# Mutating a nanobody against a bacterial seryl-tRNA synthetase-related protein

The target, a seryl-tRNA synthetase-related protein from Clostridiaceae (possibly just one domain of it): MKPKDQEVTYQIVKSLQVLSANDRGWTKEVNLVSWNGREPRIDIREWNHELNRMSKGMTLTREEATLLFKALQEHLEA

The starting nanobody, which is the binder: QVQLVESGGGSAQPGGSLRLSCAVSGSNIRVITAGWFRQAPGKQRELVARIYNQIDKINYADSVKGRFTISRDNGWNTVYLQSNSLKPEDSAVYYCNVVLQNLITGPIDNYWGQGTQVTVSS

Modelled complex:
């Protein structure tokens, strides 16, 4: 019998920041995540760690994260 | 190895107070979220209070707002629940829950205590 381990695998390598939370245990987080054993990348999505669930989210390359940082810095410091 | 040890449960009269503590032991860990849940006989486990390390937010169940206060020490070695103005409806087994990251091995995991009984008599 073939197990179901062909699904996407992941490991949160480092928690960077919890951005917000709701009353049902869901947090919006920025993390360093390794998908399918690959090099960790910046990842933004919601998690429910009590239920071991995650939302759809976005994974950013280093270059994309750098551009995002610059854009946010300019907007928030204006 | 992470261990959670709850204490401070027991009996109280209506209107009384109890202070629950959850000692979080382990080396090279970072607590992300801590909370208290409770379960009364015949009922589902419910959130009582939750506190986050990295944002200034605390969740309380509506049934305990204004009466219960969650807190922690600066090192996140102990998480507290100050339970004031206790009612018979507060009688339950109270469980500590911690979401933490092991800083050596890396994963974020969810840990539960064994529970401590709170009984509010009439």
């Amino acid at each position: 019998m073939k197990p179901k381990d062909q699904e996407v695998t992941y490991q949160i390598v480092k928690s960077l920041q919890v951005l917000s939370a709701n009353d049902r245990g869901w947090t919006k987080e920025v993390n360093l995540v390794s998908w399918n054993g690959r090099e960790p990348r910046i990842d933004i999505r919601e998690w429910n760690h009590e239920l071991n669930r995650m939302s759809k989210g976005m994974t950013l390359t280093r270059e994309e994260a750098t551009l995002l940082f610059k854009a946010l810095q300019e907007h928030l410091e204006a | 190895q992470v261990q959670l040890v709850e204490s401070g449960g027991g009996s109280a009269q209506p209107g009384g107070s109890l202070r629950l503590s959850c000692a979080v032991s382990g080396s090279n860990i970072r607590v992300i979220t801590a909370g208290w849940f409770r379960q009364a006989p015949g009922k589902q486990r419910e959130l009582v209070a939750r506190i986050y390390n990295q944002i200034d937010k605390i969740n309380y169940a509506d049934s305990v707002k204004g009466r219960f206060t969650i807190s922690r020490d600066n090192g996140w070695n102990t998480v507290y629940l100050q339970s004031n103005s206790l009612k018979p409806e507060d009688s339950a087994v109270y469980y500590c829950n911690v979401v933490l990251q092991n800083l050596i091995t890396g994963p974020i995991d969810n840990y539960w205590g064994q529970g401590t009984q709170v009984t509010v008599s009439s």

The target site takes in strand residues Q11 to N22, G25, T27, E29 and N31, and loop residues D23, R24, H49 and E50. Numbering runs sequentially along each chain, with no antibody scheme. All structures and binding effects here are computed, not measured.

Each mutant is made from the best design so far, called the template, and compared with it. The first template is the starting nanobody, which has no reliable modelled pose.

## 1. K57->R

The binder's K57, in CDR2, has no known contacts. What is the predicted net effect on binding of K57->R?

Essentially none. The swap keeps the positive charge, the pose stays uncertain, and the template is unchanged.

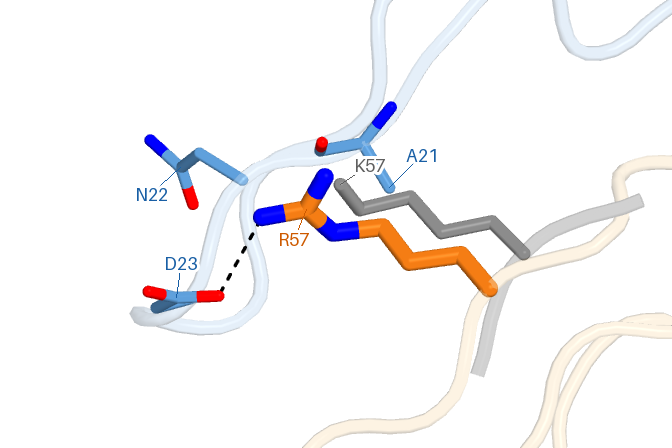
K57->R near target A21, N22 and D23, with the old side chain gray, the new one orange and target residues blue. Throughout, dashed lines are the polar contacts of just the one model drawn; the text counts only contacts that most of the models share.

## 2. T105->S

The binder's T105, in CDR3, has no assigned partner either. If the template acquires T105->S, which way would predicted binding move?

Probably nowhere. Serine makes no lasting target contact, so the lost methyl group seems to matter little. The template stays.

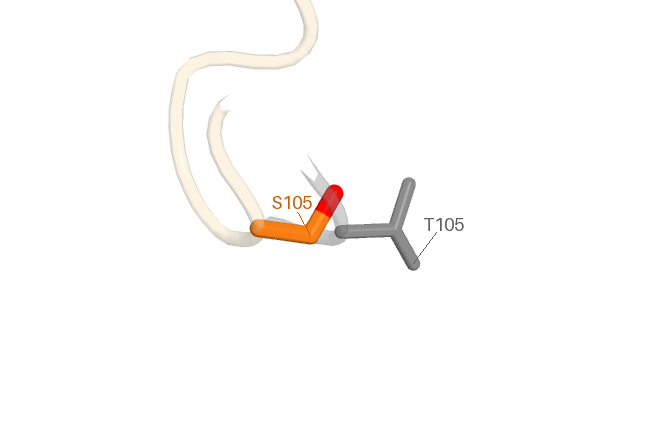
T105->S, with no target residue close enough to draw.

## 3. Q54->M

The contacts of the binder's Q54, in CDR2, are likewise unknown. After Q54->M, how well is this binder expected to bind?

About as well as before. Methionine rests against target Q17 and V18, with a backbone hydrogen bond to Q17. These contacts bring no predicted advantage, and the mutation is not kept.

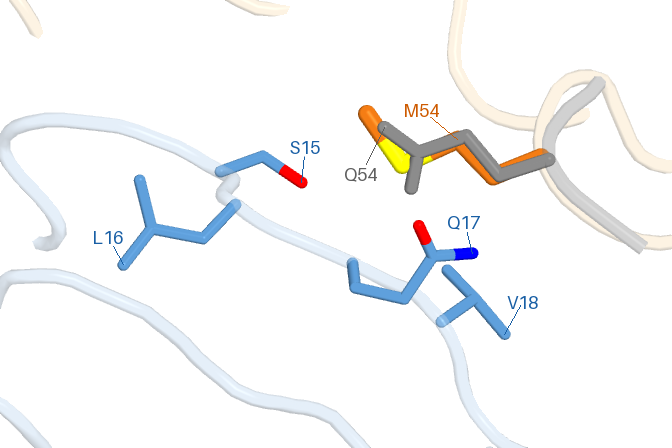
Q54->M beside target S15 to V18.

## 4. Q54->L + N59->M

Neither of these polar CDR2 residues has an established contact. What is the predicted net effect of Q54->L + N59->M?

A net loss. The mutant has no dependable pose, so contacts cannot explain the result or divide the blame. The starting design remains the template.

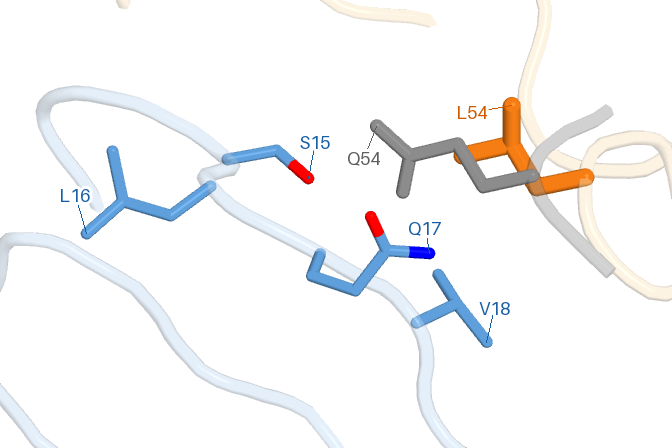
Q54->L beside target S15 to V18.

## 5. I32->L + K57->R + N97->A + G106->H

These binder positions span all three CDRs, still without defined contacts. Were the template to acquire I32->L + K57->R + N97->A + G106->H, where would predicted binding go?

Upward, most likely, and this mutant becomes the template. R57 forms a salt bridge with target D23, lies against A21 and hydrogen-bonds to its backbone. H106 packs against target Q11 and V13, L32 grazes target S15, and A97 has no steady partner.

Holding both ends of the site may settle the pose. No single mutation can claim the gain, and K57->R alone made no difference.

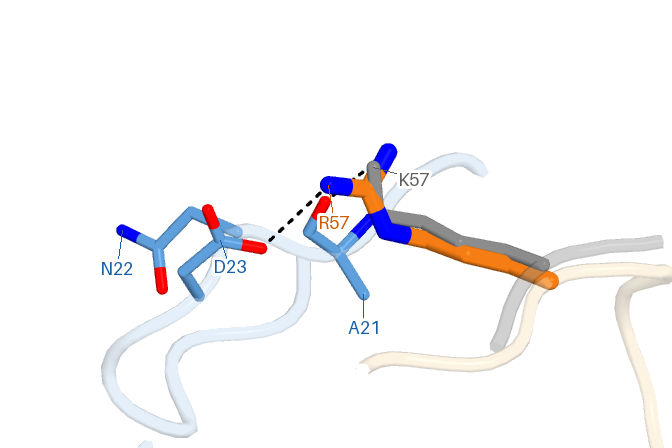
K57->R beside target A21, N22 and D23.

## 6. R50->N + R57->Q + Q101->P + N110->R

The binder's R50 and R57 form salt bridges with target E50 and D23, respectively. Its Q101 hydrogen-bonds to the backbone of target I12, and its N110 leans on target E50. After R50->N + R57->Q + Q101->P + N110->R, how well should it bind?

Much less well, by prediction, and no reliable pose remains. Removing the charges that face the acidic loops is a plausible cause, though proline could also distort CDR3. The mutant is discarded.

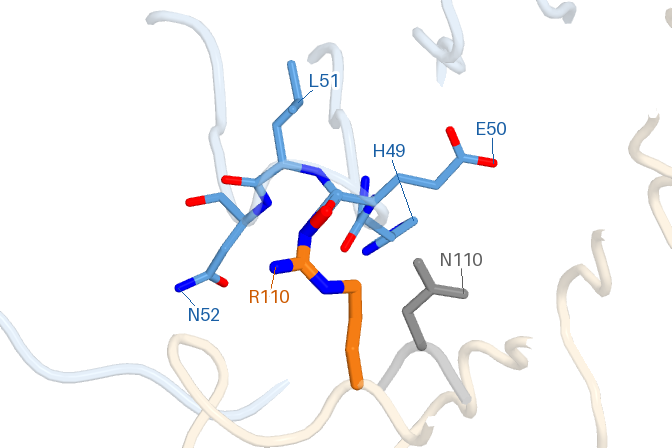
N110->R near target H49, E50, L51 and N52.

## 7. L32->I + R57->K + H106->G + N110->S

In the template, L32 grazes target S15, R57 grips target A21 and D23, H106 covers target Q11 and V13, and N110 meets target E50. What net effect is predicted for L32->I + R57->K + H106->G + N110->S?

A net loss, so the template stands. K57 keeps the salt bridge and rests on target A21 and N22, but loses the backbone hydrogen bond. I32, G106 and S110 make only glancing contacts. Thinner packing and the missing bond may both contribute.

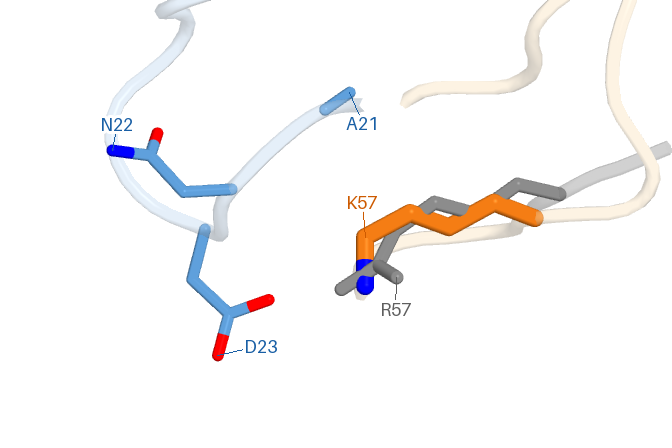
R57->K beside target A21, N22 and D23.

## 8. I55->F

The binder's I55, in CDR2, sits against target V18 and S20. With I55->F, in which direction would predicted binding move?

Sharply downward, and the pose becomes uncertain. Both side chains are hydrophobic, so shape is the likely issue: a rigid ring may not fit where isoleucine does. I55 stays.

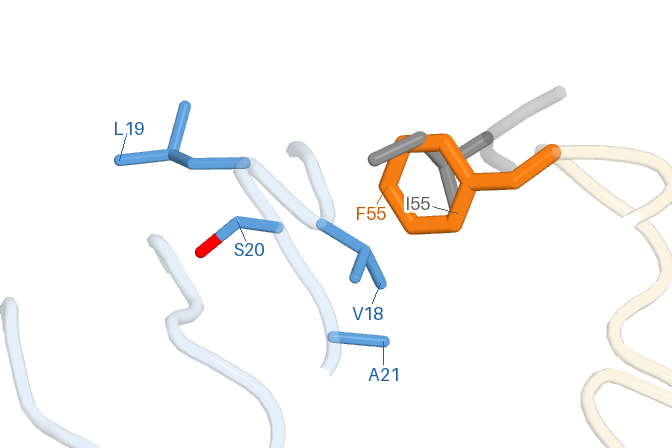
I55->F beside target V18 to A21.

## 9. T33->Y

The binder's T33, in CDR1, makes no consistent target contact. After T33->Y, how well is it expected to bind?

Probably better than before. Tyrosine packs against target T27, H49 and E50, apparently spanning a gap that threonine is too short to cross. The binder's R30 also gains a hydrogen bond to the backbone of target S15. This mutant is the new template.

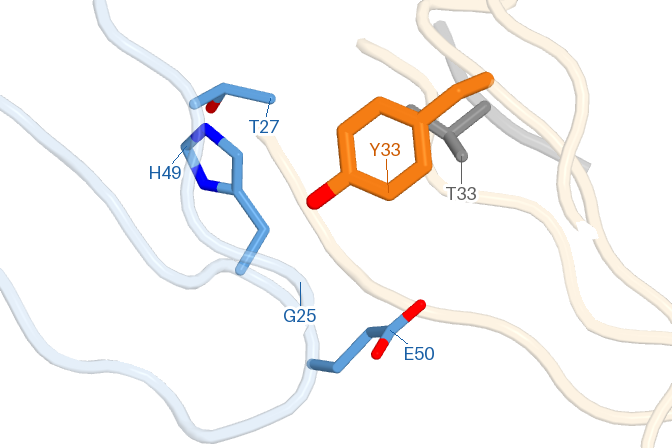
T33->Y among target G25, T27, H49 and E50.

## 10. R30->E + Y33->R + N59->S + Q101->I

The binder's R30 bonds to the target backbone at S15, and its Q101 does so at I12 and S15. Y33 lies on target T27, H49 and E50, while N59 hydrogen-bonds to target D23. What is the predicted net effect of R30->E + Y33->R + N59->S + Q101->I?

A net loss, and the template is retained. R33 gains a salt bridge to target E29 and a hydrogen bond to T27. S59 still bonds to target D23, and the binder's R50 now reaches that residue's backbone. However, E30 loses contact and I101 rests only on target K14. The new polar contacts seemingly fail to repay the lost ring packing and strand hydrogen bonds.

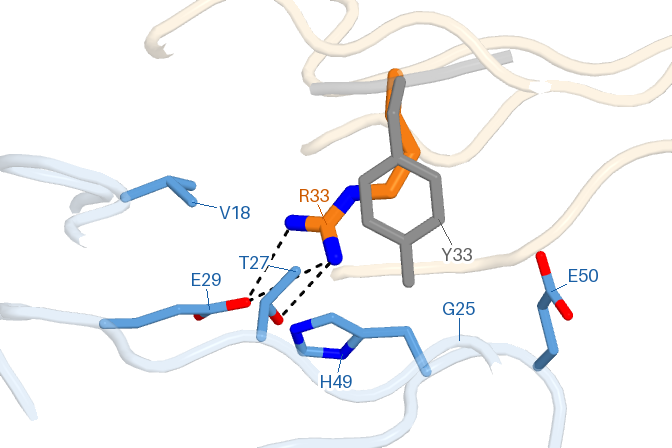
Y33->R amid target V18, G25, T27, E29, H49 and E50.

## 11. Q101->F + N110->A

In the binder's CDR3, Q101 hydrogen-bonds to the backbone of target I12 and S15, and N110 lies against target E50. Given Q101->F + N110->A, which way would predicted binding go?

Strongly upward, making this the template. F101 spreads over target V13, K14 and S15, while A110 only brushes target H49 and E50. Elsewhere in the binder, L32 packs against target V18, Y33 hydrogen-bonds to target E50 and R50 to the backbone of target D23, though Y52 leaves target T27.

A ring covering the strand may be worth more than glutamine's hydrogen bonds, but this mutant cannot separate the two mutations.

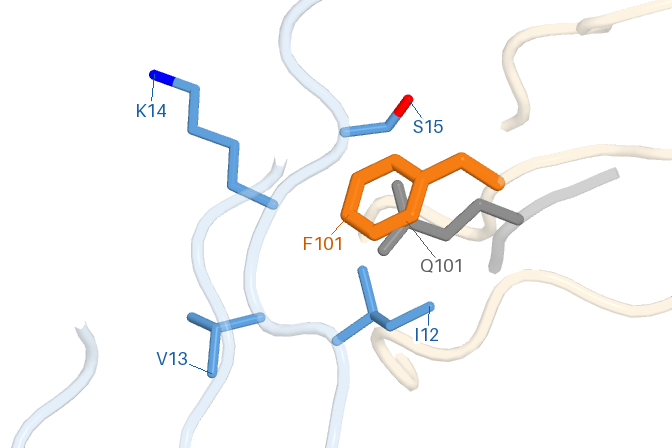
Q101->F against target I12 to S15.

## 12. I108->S

The binder's I108, in CDR3, packs against target I12 and H49. How well is it predicted to bind after I108->S?

Far less well. The pose shifts, and serine merely skims target N52. The binder's F101 comes off target V13 and K14, and its H106 off V13, although its Y52 and D109 pick up target T27 and H49. Isoleucine probably acts as a hydrophobic wedge that positions CDR3, and it stays.

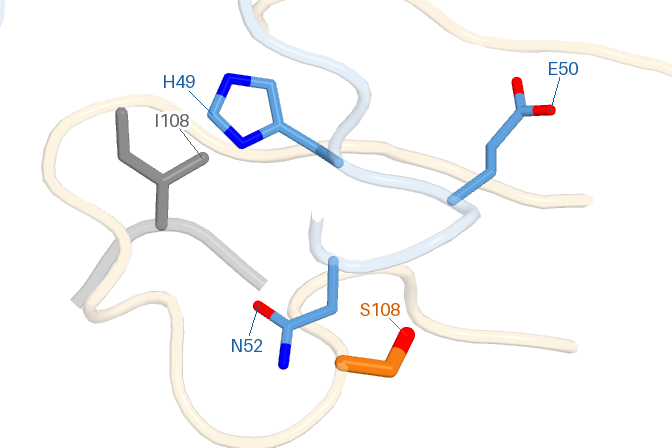
I108->S near target H49, E50 and N52, with the old binder laid onto the new pose.

## 13. A110->V

The binder's A110 lightly touches target H49 and E50. What net effect on binding is computed for A110->V?

No real effect. Valine sits more fully against both residues, and the binder's Y52 regains target T27, yet added contact need not mean a better design. The template keeps alanine.

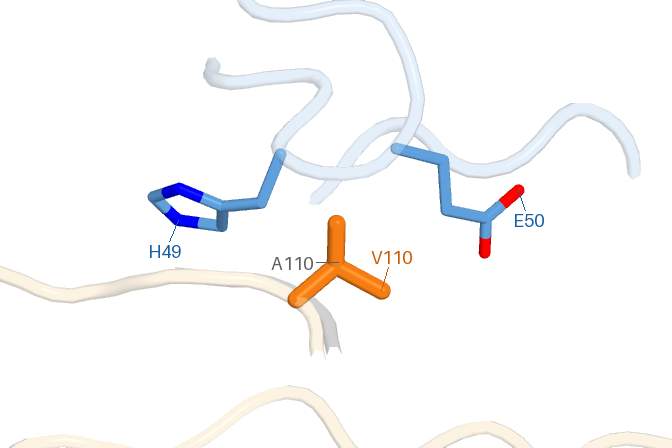
A110->V beside target H49 and E50.

## 14. R30->K + Y52->R + Q54->Y + P107->V

The binder's R30 packs against and hydrogen-bonds to target S15, and its Y52 rests on target A21. Q54 lies along target Q17 and bonds to the V18 backbone, while P107 grazes target I12. Where would R30->K + Y52->R + Q54->Y + P107->V take predicted binding?

Steeply downward, leaving no trustworthy pose. Several strand contacts are disturbed together, so the culprit is unknown. None of these mutations is kept.

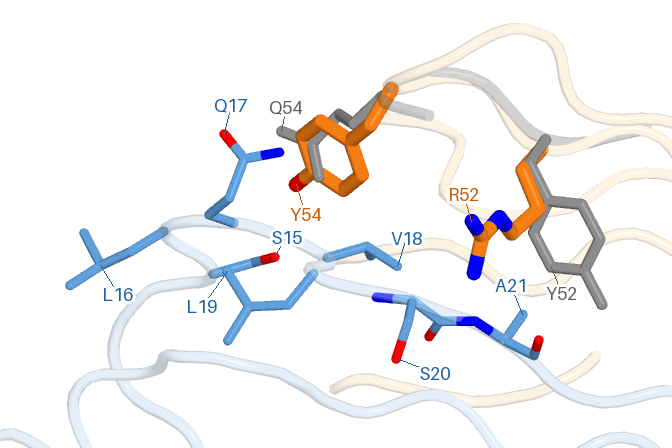
Y52->R + Q54->Y near target S15 to A21, with the mutant laid onto the earlier design's pose.

## 15. H106->V

The binder's H106, in CDR3, rests on target V13. After H106->V, how well is it expected to bind?

Much less well. Valine makes no steady contact, and new packing by the binder's Y52 on target T27 and Q54 on target V18 does not compensate. A short, branched side chain probably lacks the reach of histidine's ring. H106 stays.

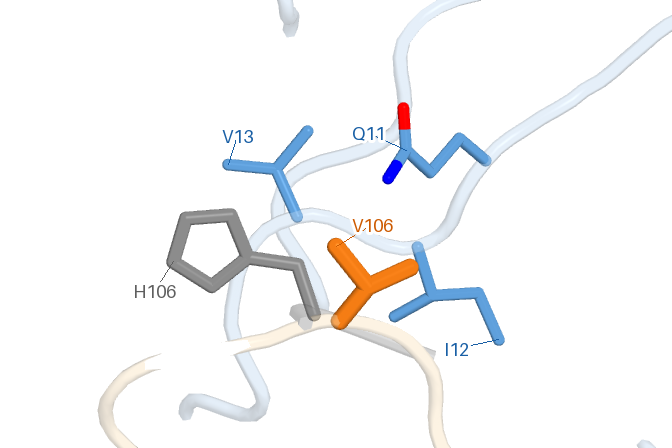
H106->V near target Q11, I12 and V13.

## 16. F101->Q + H106->G

The binder's F101 covers target V13 to S15, and its H106 shares V13. What is the predicted net effect of F101->Q + H106->G?

A large loss, so the template holds. Q101 hydrogen-bonds to the backbone of target V13 and S15 and lies against K14 and S15, while G106 only skims that strand. The binder's Y33 loses target E50, though its I55 gains target A21. Polar bonds apparently cannot replace the two rings.

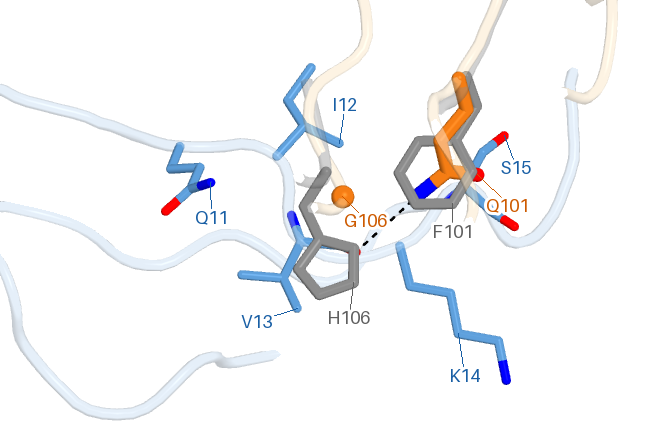
F101->Q + H106->G along target Q11 to S15.

## 17. P107->S

The binder's P107, in CDR3, makes slight contact with target I12. If the template acquires P107->S, which way would predicted binding move?

Upward, most likely, and the mutant becomes the template. Serine itself still only grazes target I12, but the binder's H106 now forms a backbone-to-backbone hydrogen bond with I12, and F101 extends its packing there. Removing proline's constraint may let the loop settle against the strand.

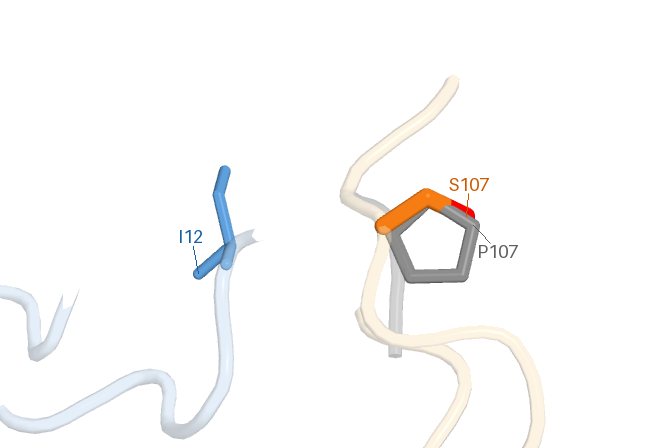
P107->S beside target I12.

## 18. F101->Q

The binder's F101 now lies across target I12 to S15. How well is it predicted to bind after F101->Q alone?

Far less well. Glutamine packs only against target S15. The binder's H106 trades its backbone pairing with target I12 for a bond to the V13 backbone, L32 leaves target V18, and Y33 loses its hydrogen bond to target E50. This single mutation isolates the ring's value and suggests that it also steadies other contacts. F101 stays.

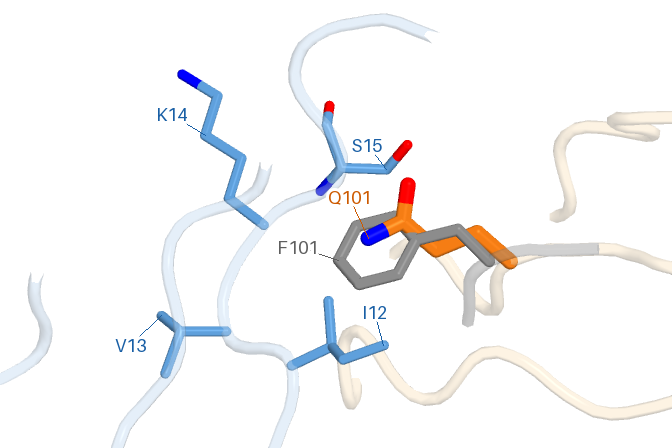
F101->Q against target I12 to S15.

## 19. R57->D

The binder's R57 forms a salt bridge with target D23, lies along A21 and N22, and bonds to the A21 backbone. What net effect is predicted for R57->D?

A large loss, and the template is unchanged. Aspartate only brushes target A21, and its charge probably repels target D23. The binder's H106 also loses its backbone bond to target I12, while I55 and H106 gain packing on target L19 and Q11, respectively.

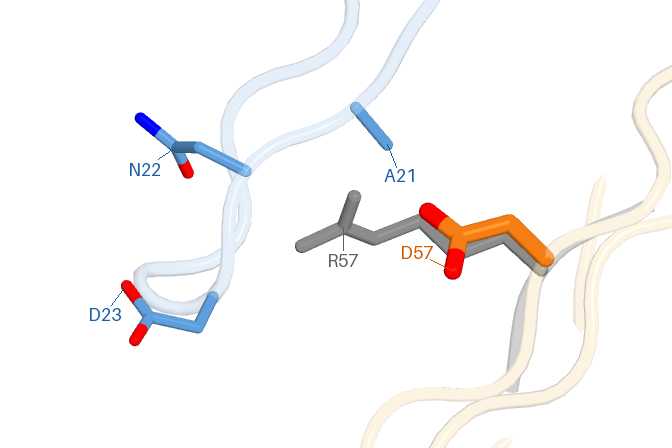
R57->D beside target A21, N22 and D23.

## The best design and what this target wants

The best design overall is mutant 17: QVQLVESGGGSAQPGGSLRLSCAVSGSNIRVLYAGWFRQAPGKQRELVARIYNQIDRINYADSVKGRFTISRDNGWNTVYLQSNSLKPEDSAVYYCAVVLFNLITHSIDAYWGQGTQVTVSS

It carries I32->L + T33->Y + K57->R + N97->A + Q101->F + G106->H + P107->S + N110->A. Its modelled interface is confident, and its predicted binding is far better than the start's.

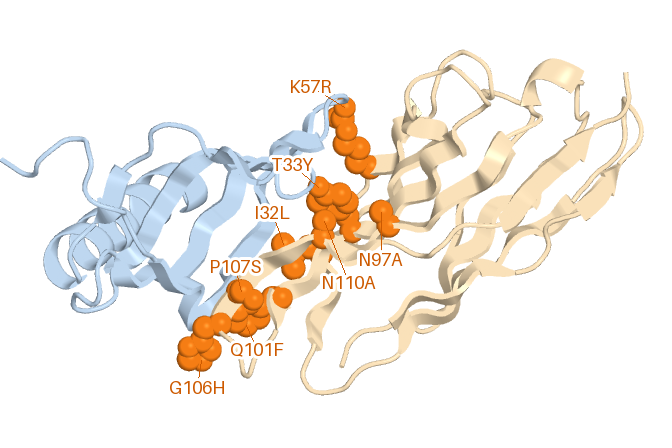
The final complex, with the target pale blue, the binder pale orange and side chains that differ from the start as orange spheres.

Along target I12 to S15, the predictions favor ring packing from CDR3: phenylalanine at binder position 101 and histidine at 106, with serine preferred to proline at 107. Isoleucine at binder position 108 links target I12 to H49, and tyrosine at 33 reaches target T27 and E50.

Further along, they favor compact hydrophobic isoleucine at binder position 55, against target V18 and S20, and arginine at 57, facing target D23. The binder's R30 and Q54 hydrogen-bond to the target strand, L32 and Y52 pack against it, and R50 pairs with target E50, though these residues' individual worth is not established.

The predictions argue against an acid at binder position 57, a bulky ring at 55, glutamine at 101, valine at 106 and a small polar residue at 108. Extra contact alone, as with valine at 110, brings no predicted reward.